Interviewer: The binder covers a patch of helix and neighbouring loops on a rhodanese domain-containing protein, whose sequence is: MIENIPASLWIKQDLSAYQIFDVRTPLEWEEGILPDVQCVALYDNQGLLNAKFLDEFQSKRDESKKLAFICRSGHRSMVAAEMVAEKLGLESINLDGGMLALKGY

The starting design is a 70-residue helical minibinder: NEKTVEERIEDYRRMLEMLQFDFRVLVRRFRRELRSGKDRERAERRFRRYSRAIRRNYRITQRLLERELQ

Structure prediction before any mutation:
């Protein structure tokens, strides 16, 4: 199950209990990253899907923590969360509206 | 680096599967947005924009796969 939660609820989570995956492109990471996130691109800088996404996710996964996904607007991270749930059986939360929704907090 | 032909073929097949998955997520999101009743036109524009991008990416990836199989 994936919970798609708004920014107002996201900021109230005990985020230290979560491993947060930023699934934006590497160019987007170069422009700025939230503290304490793991970066695994869903799409490459050319806009094509990263075929190694699940492999890279698994190599970085800390199973002692809950899962959270974030991207710029919430779509790419929802795709990542759904893929991880279907292929690996893992539950997670997704930030609805992405990093854009965090502006003002 | 030095991906083999077989590795590139496997990567392209994974990418095609992932694009099908992206489209399923897009459709579910669109249906949820329509049910909420908020800003139908924006939801429709987003759906059209993303579905065009997904279709374009699928065609590009499919062509890359076909070249490796020749």
């Amino acid at each position: 199950m994936i919970e798609n939660i708004p920014a107002s609820l996201w900021i109230k989570q005990d985020l230290s209990a979560y491993q947060i995956f930023d699934v934006r492109t590497p160019l987007e990471w170069e422009e700025g990253i939230l503290p304490d996130v793991q970066c695994v691109a869903l799409y490459d800088n050319q806009g094509l899907l990263n075929a190694k996404f699940l492999d890279e996710f698994q190599s970085k996964r800390d199973e002692s923590k809950k899962l959270a996904f974030i991207c710029r607007s919430g779509h790419r991270s929802m795709v990542a969360a759904e893929m991880v749930a279907e292929k690996l059986g893992l539950e997670s939360i997704n930030l609805d509206g992405g990093m854009l929704a965090l502006k003002g907090y | 680096n030095e991906k083999t032909v077989e590795e590139r073929i496997e990567d392209y097949r994974r990418m095609l599967e992932m694009l099908q998955f992206d489209f399923r997520v897009l459709v579910r999101r669109f249906r949820r947005e329509l049910r909420s009743g908020k800003d139908r036109e924006r939801a429709e524009r987003r759906f059209r924009r993303y579905s065009r991008a997904i279709r374009r990416n699928y065609r590009i990836t499919q062509r890359l796969l076909e070249r490796e199989l020749q």

What is that surface like?

Designer: Target Leu49, Met78, Val79 and Met83 are nonpolar, with Tyr43 and His75 alongside and charged residues around the rim. All structures and binding effects here are computed predictions, not experimental findings.

Interviewer: Binder Asp22, in the first helix, hydrogen-bonds to target Tyr43 and His75 and rests against Val79. What does p.Asp22Gly do?

Designer: It is predicted to destabilize the complex. Glycine only grazes Val79, and losing those hydrogen bonds probably accounts for the cost.

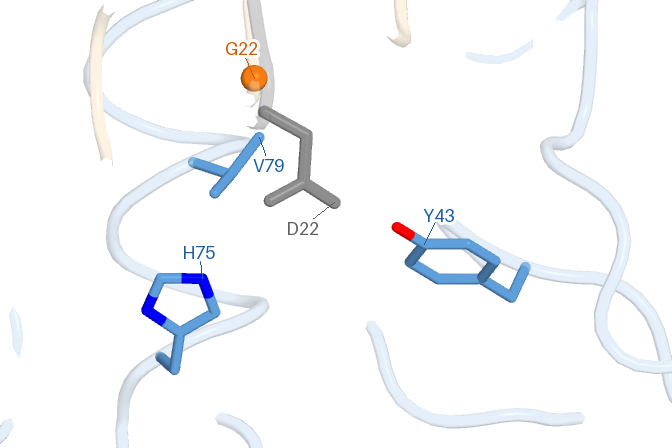
p.Asp22Gly beside target Tyr43, His75 and Val79, with the old side chain gray, the new residue orange and target residues blue. Here and below, any dashes link polar atoms that lie close in one sampled model; the discussion ignores those that don't recur across predictions.

Interviewer: In the binder's second helix, Tyr50 lies against target His75. How about p.Tyr50Leu?

Designer: Predicted affinity holds level. Leucine also reaches His75, so the aromatic ring seems dispensable here.

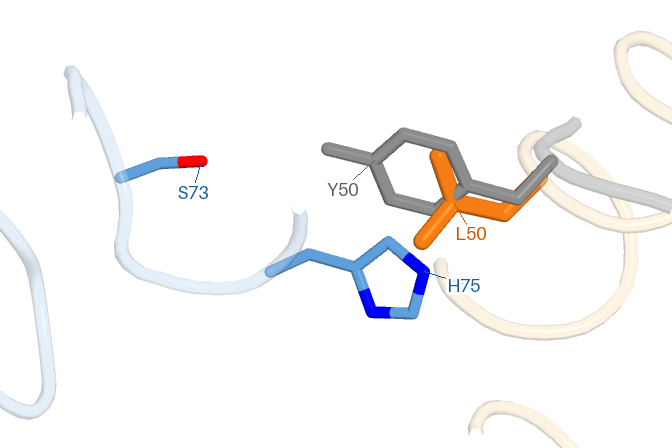
p.Tyr50Leu with target Ser73 and His75.

Interviewer: And p.Asp22Leu, replacing the binder's link to target Tyr43, His75 and Val79?

Designer: Predicted affinity falls sharply, and no reliable binding arrangement emerges. Leucine cannot supply the hydrogen bonds, and its bulk may crowd their partners.

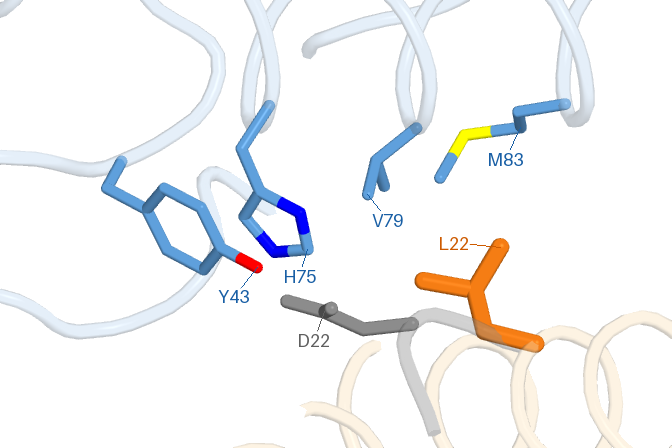
p.Asp22Leu with target Tyr43, His75, Val79 and Met83.

Interviewer: Binder Met15, in the first helix, touches target Leu48, Leu49 and Ala51. What comes of p.Met15Asn?

Designer: It comes out behind in the prediction. Asparagine touches Leu49 and hydrogen-bonds to its backbone, which apparently cannot replace methionine's broader nonpolar fit.

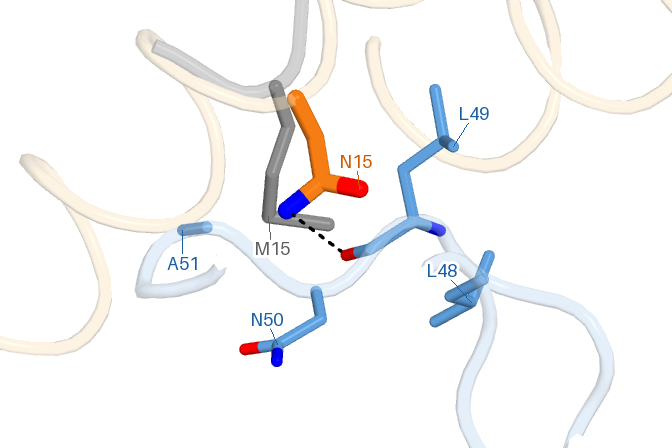
p.Met15Asn with target Leu48, Leu49, Asn50 and Ala51.

Interviewer: Asn57, on the binder's second helix, hydrogen-bonds to the backbone of target Gly47. What about p.Asn57Lys?

Designer: Predicted affinity rises, and this becomes the incumbent, the design that swaps are built on and compared with. Lysine keeps the Gly47 bond. Binder Val25 now meets target His75, and binder Arg32 pairs with target Asp96, while binder Arg29 loses its hydrogen bond to His75 and Tyr50 its contact. A small readjustment may help, but the cause is unclear.

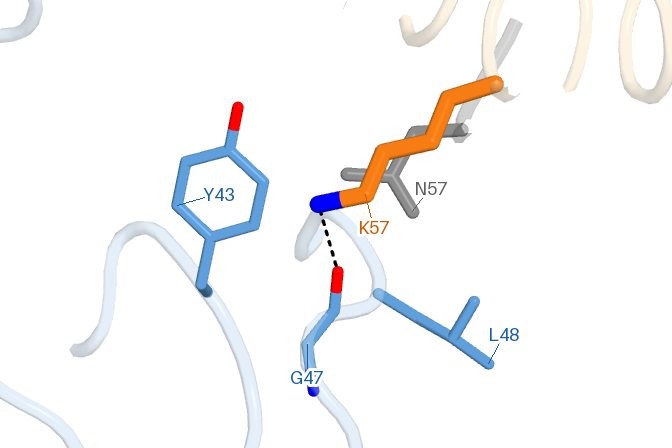
p.Asn57Lys with target Tyr43, Gly47 and Leu48.

Interviewer: Take p.Phe21Tyr/p.Asp22Asn/p.Leu26Ile/p.Lys57Ile. Beforehand, binder Phe21 covers target Glu82, Met83 and Glu86, Asp22 bonds to Tyr43 and His75, Leu26 touches His75, and Lys57 bonds to Gly47.

Designer: The prediction is about even, so the incumbent stays. The binder docks differently: Tyr21 and Ile26 have no lasting partners, Asn22 bonds to the backbone of target Gly47 and Leu49, and Ile57 meets Leu49, Val79 and Met83. That says little about any single swap in the original arrangement.

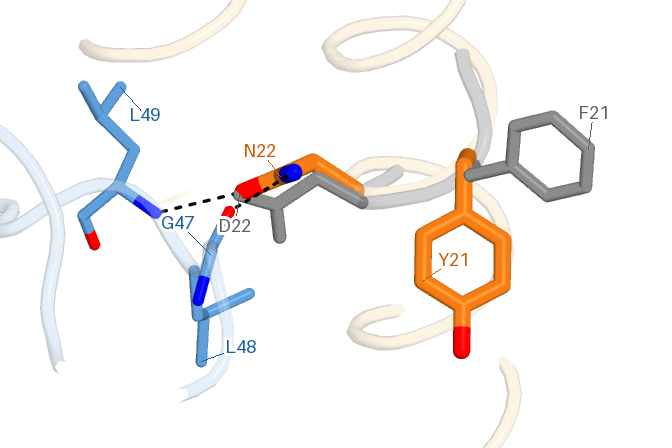
p.Asp22Asn and p.Phe21Tyr, with the binders overlaid, near target Gly47, Leu48 and Leu49.

Interviewer: Binder Leu26, in the first helix, leans on target His75. How does p.Leu26Phe fare?

Designer: It is predicted to stabilize the complex and is carried forward. Phenylalanine keeps that contact, and binder Arg29 and Tyr50 now hydrogen-bond to His75, although Arg32 leaves target Asp96. The ring may help organize the side chains around the histidine.

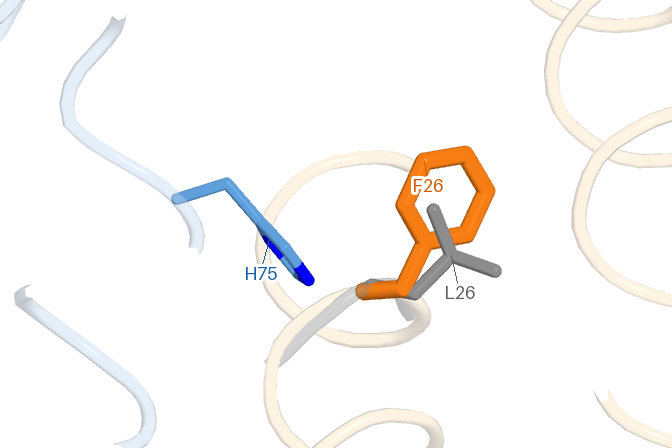
p.Leu26Phe with target His75.

Interviewer: So binder Tyr50 both touches and bonds to target His75. What happens with p.Tyr50Lys?

Designer: Predicted affinity is much lower. Lysine goes to target Leu48 and the Gly47 backbone, and the binder shifts, with its Asp11 and Arg14 no longer resting on target Ala51. Tyrosine may have been helping to hold this version in place.

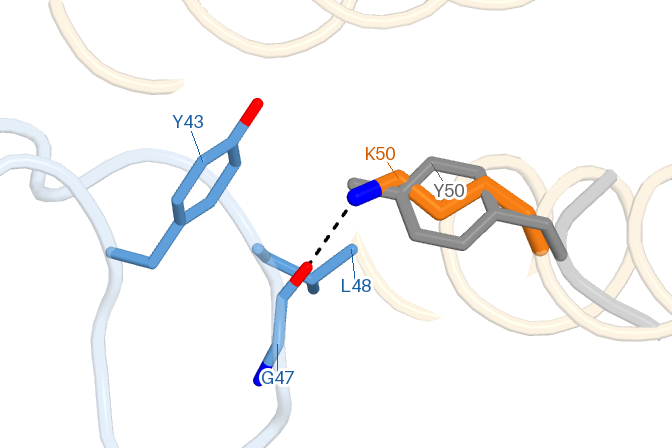
p.Tyr50Lys, with the binders overlaid, near target Tyr43, Gly47 and Leu48.

Interviewer: Arg14, on the binder's first helix, touches target Ala51 and forms a salt bridge with Asp55, but sits near the like charge of Lys52. And p.Arg14Asn?

Designer: Predicted affinity hardly moves, so arginine stays. Asparagine touches Ala51 and bonds to its backbone. Losing an attraction and a repulsion together may roughly cancel out.

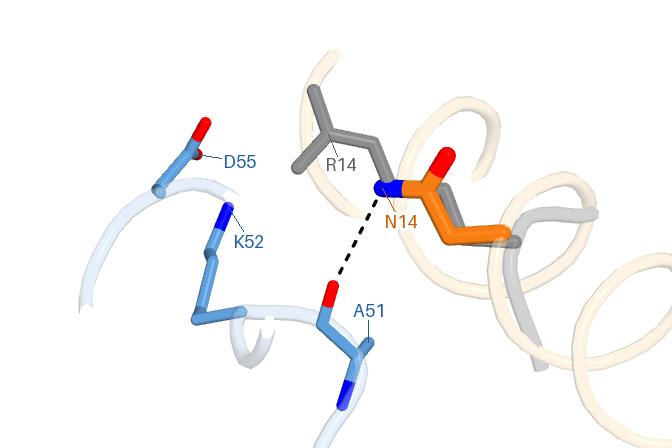
p.Arg14Asn with target Ala51, Lys52 and Asp55.

Interviewer: What about p.Met15Phe, where the binder's methionine now rests on target Leu49 and Ala51?

Designer: That comes out far behind in the prediction. Phenylalanine touches the same residues, so the contacts don't explain it. Perhaps a rigid ring fits this loop less well than a flexible chain.

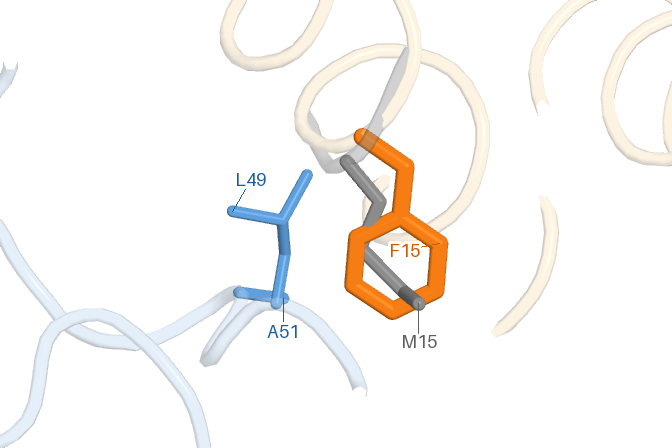
p.Met15Phe with target Leu49 and Ala51.

Interviewer: Further along that helix, binder Arg29 touches and hydrogen-bonds to target His75. What does p.Arg29Phe give?

Designer: There is no real change in predicted affinity, and it isn't kept. The ring spreads over target Gly74, His75 and Met78, plausibly making up for the lost bond.

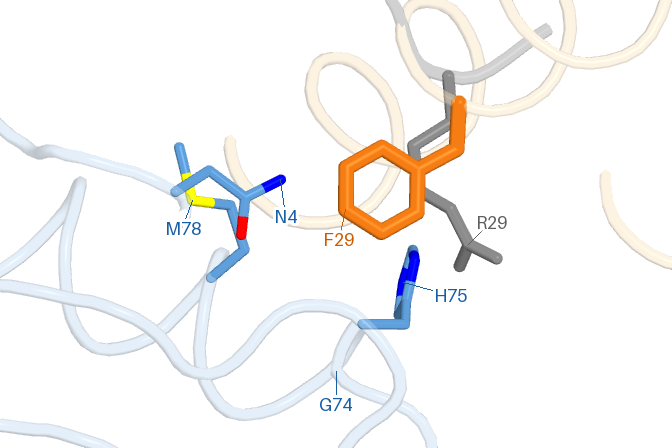
p.Arg29Phe with target Asn4, Gly74, His75 and Met78.

Interviewer: Binder Glu17, also in the first helix, forms a salt bridge with target Lys87. How does p.Glu17Asp compare?

Designer: The prediction is a draw, leaving glutamate in place. Aspartate preserves the bridge, suggesting that either length of acid serves.

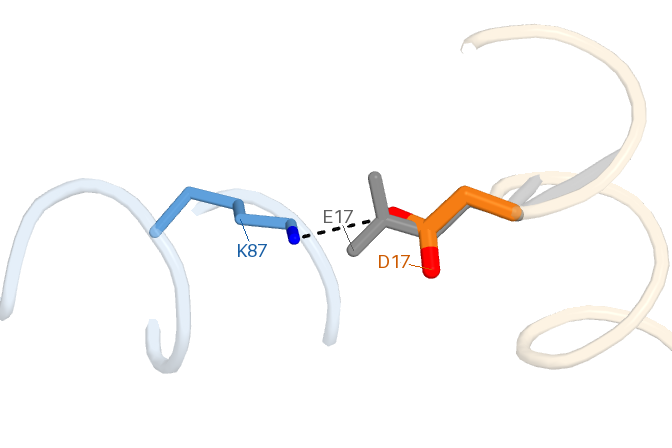
p.Glu17Asp with target Lys87.

Interviewer: Arg55, in the binder's second helix, has no consistent target partner. What follows from p.Arg55Leu?

Designer: Predicted affinity is essentially unchanged, and the incumbent stands. Leucine finds no partner either, which probably explains the indifference, though binder Arg29 lets go of target His75.

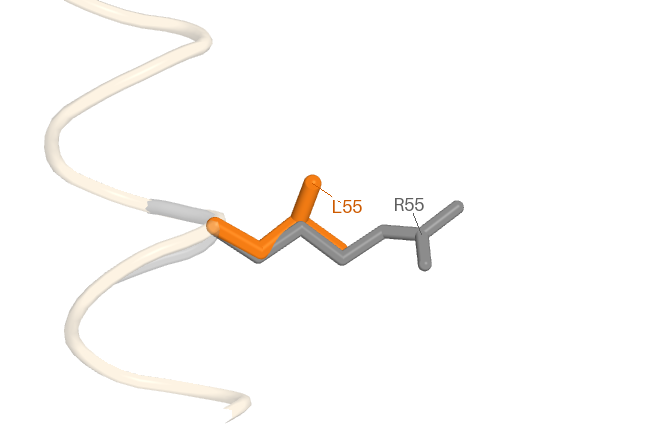
p.Arg55Leu, with no target residue close enough to draw.

Interviewer: In the first helix, binder Arg24 pairs with target Glu86. And p.Arg24Gln?

Designer: Predicted affinity falls. Neutral glutamine makes no lasting contact, and binder Arg29 again leaves target His75. Since that also happens without penalty in the previous round, the missing salt bridge is the likelier cause.

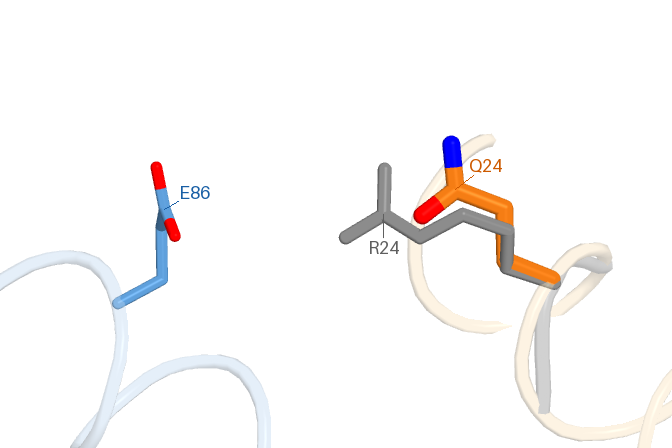
p.Arg24Gln with target Glu86.

Interviewer: Consider p.Phe21Ala/p.Phe26Thr/p.Arg29Phe/p.Tyr50Lys. Binder Phe21 lies over target Glu82, Met83 and Glu86, while Phe26, Arg29 and Tyr50 all meet His75.

Designer: The combination comes out ahead in the prediction and becomes the incumbent. Ala21 touches target Met83, Phe29 covers His75 and Met78, and Thr26 and Lys50 only brush His75. Binder Arg14 gains target Leu54, Met18 gains Leu42, and Arg24 adds a bridge to Glu82. Arg14 leaves Lys52 and Asp55, and Lys57 releases Gly47.

Smaller side chains may let the helix settle differently, but no swap can claim the credit. Alone, p.Arg29Phe is neutral and p.Tyr50Lys very costly in the predictions, so context matters.

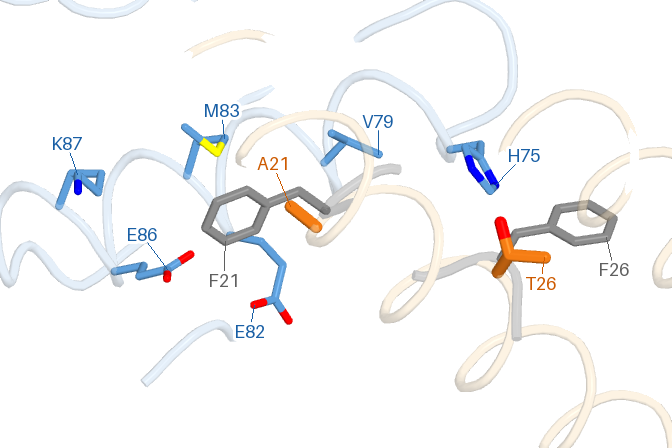
p.Phe21Ala and p.Phe26Thr with target His75, Val79, Glu82, Met83, Glu86 and Lys87.

Interviewer: With binder Lys50 just skimming target His75, what does p.Lys50His do?

Designer: Predicted affinity is about the same, so lysine remains. The binder docks another way, with His50 touching target Leu100 and hydrogen-bonding to Arg72 and the Tyr105 backbone. These new partners apparently offer no net advantage.

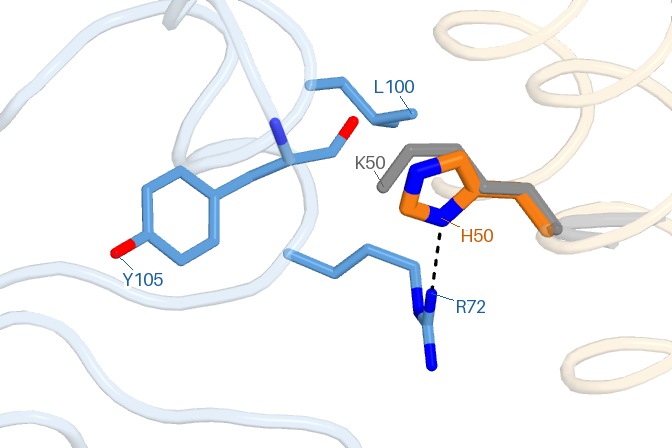
p.Lys50His, with the binders overlaid, near target Arg72, Leu100 and Tyr105.

Interviewer: Which design is best overall?

Designer: The one carrying p.Phe21Ala/p.Leu26Thr/p.Arg29Phe/p.Tyr50Lys/p.Asn57Lys relative to the start. Its predicted affinity is far higher, and its interface is modelled with confidence. Its sequence is: NEKTVEERIEDYRRMLEMLQADFRVTVRFFRRELRSGKDRERAERRFRRKSRAIRRKYRITQRLLERELQ

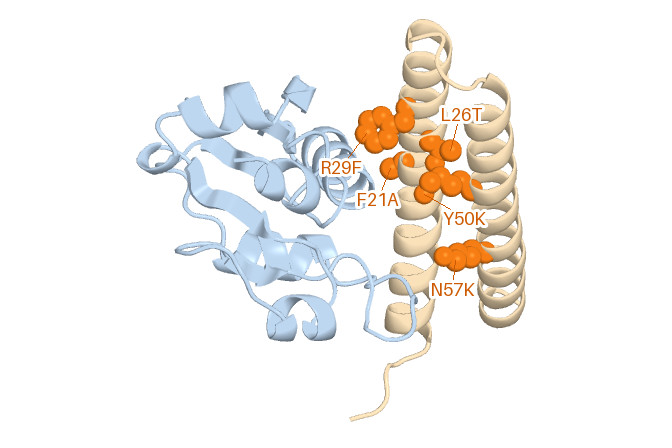
The final complex, with the target pale blue, the binder pale orange and side chains that differ from the start as orange spheres.

Interviewer: What does this target want from a binder?

Designer: The predictions favor an interface carried by the first helix. They favor aspartate at binder position 22, bonding to target Tyr43 and His75, over glycine or leucine. At 15, flexible, nonpolar methionine suits target Leu49 and Ala51 better than asparagine or phenylalanine. At 24, positively charged arginine facing target Glu82 and Glu86 is preferred to glutamine, while either acid at 17 can meet Lys87.

Binder Met18, Leu19 and Val25 add nonpolar contact, and Asp11, Arg28 and Arg32 pair with target Lys52, Glu82 and Asp96, though none is tested by a swap. Positions 14 and 55 tolerate the changes tried. Positions 21, 26, 29 and 50 are best judged together: the predictions favor alanine, threonine, phenylalanine and lysine as a set, and warn against introducing that lysine alone.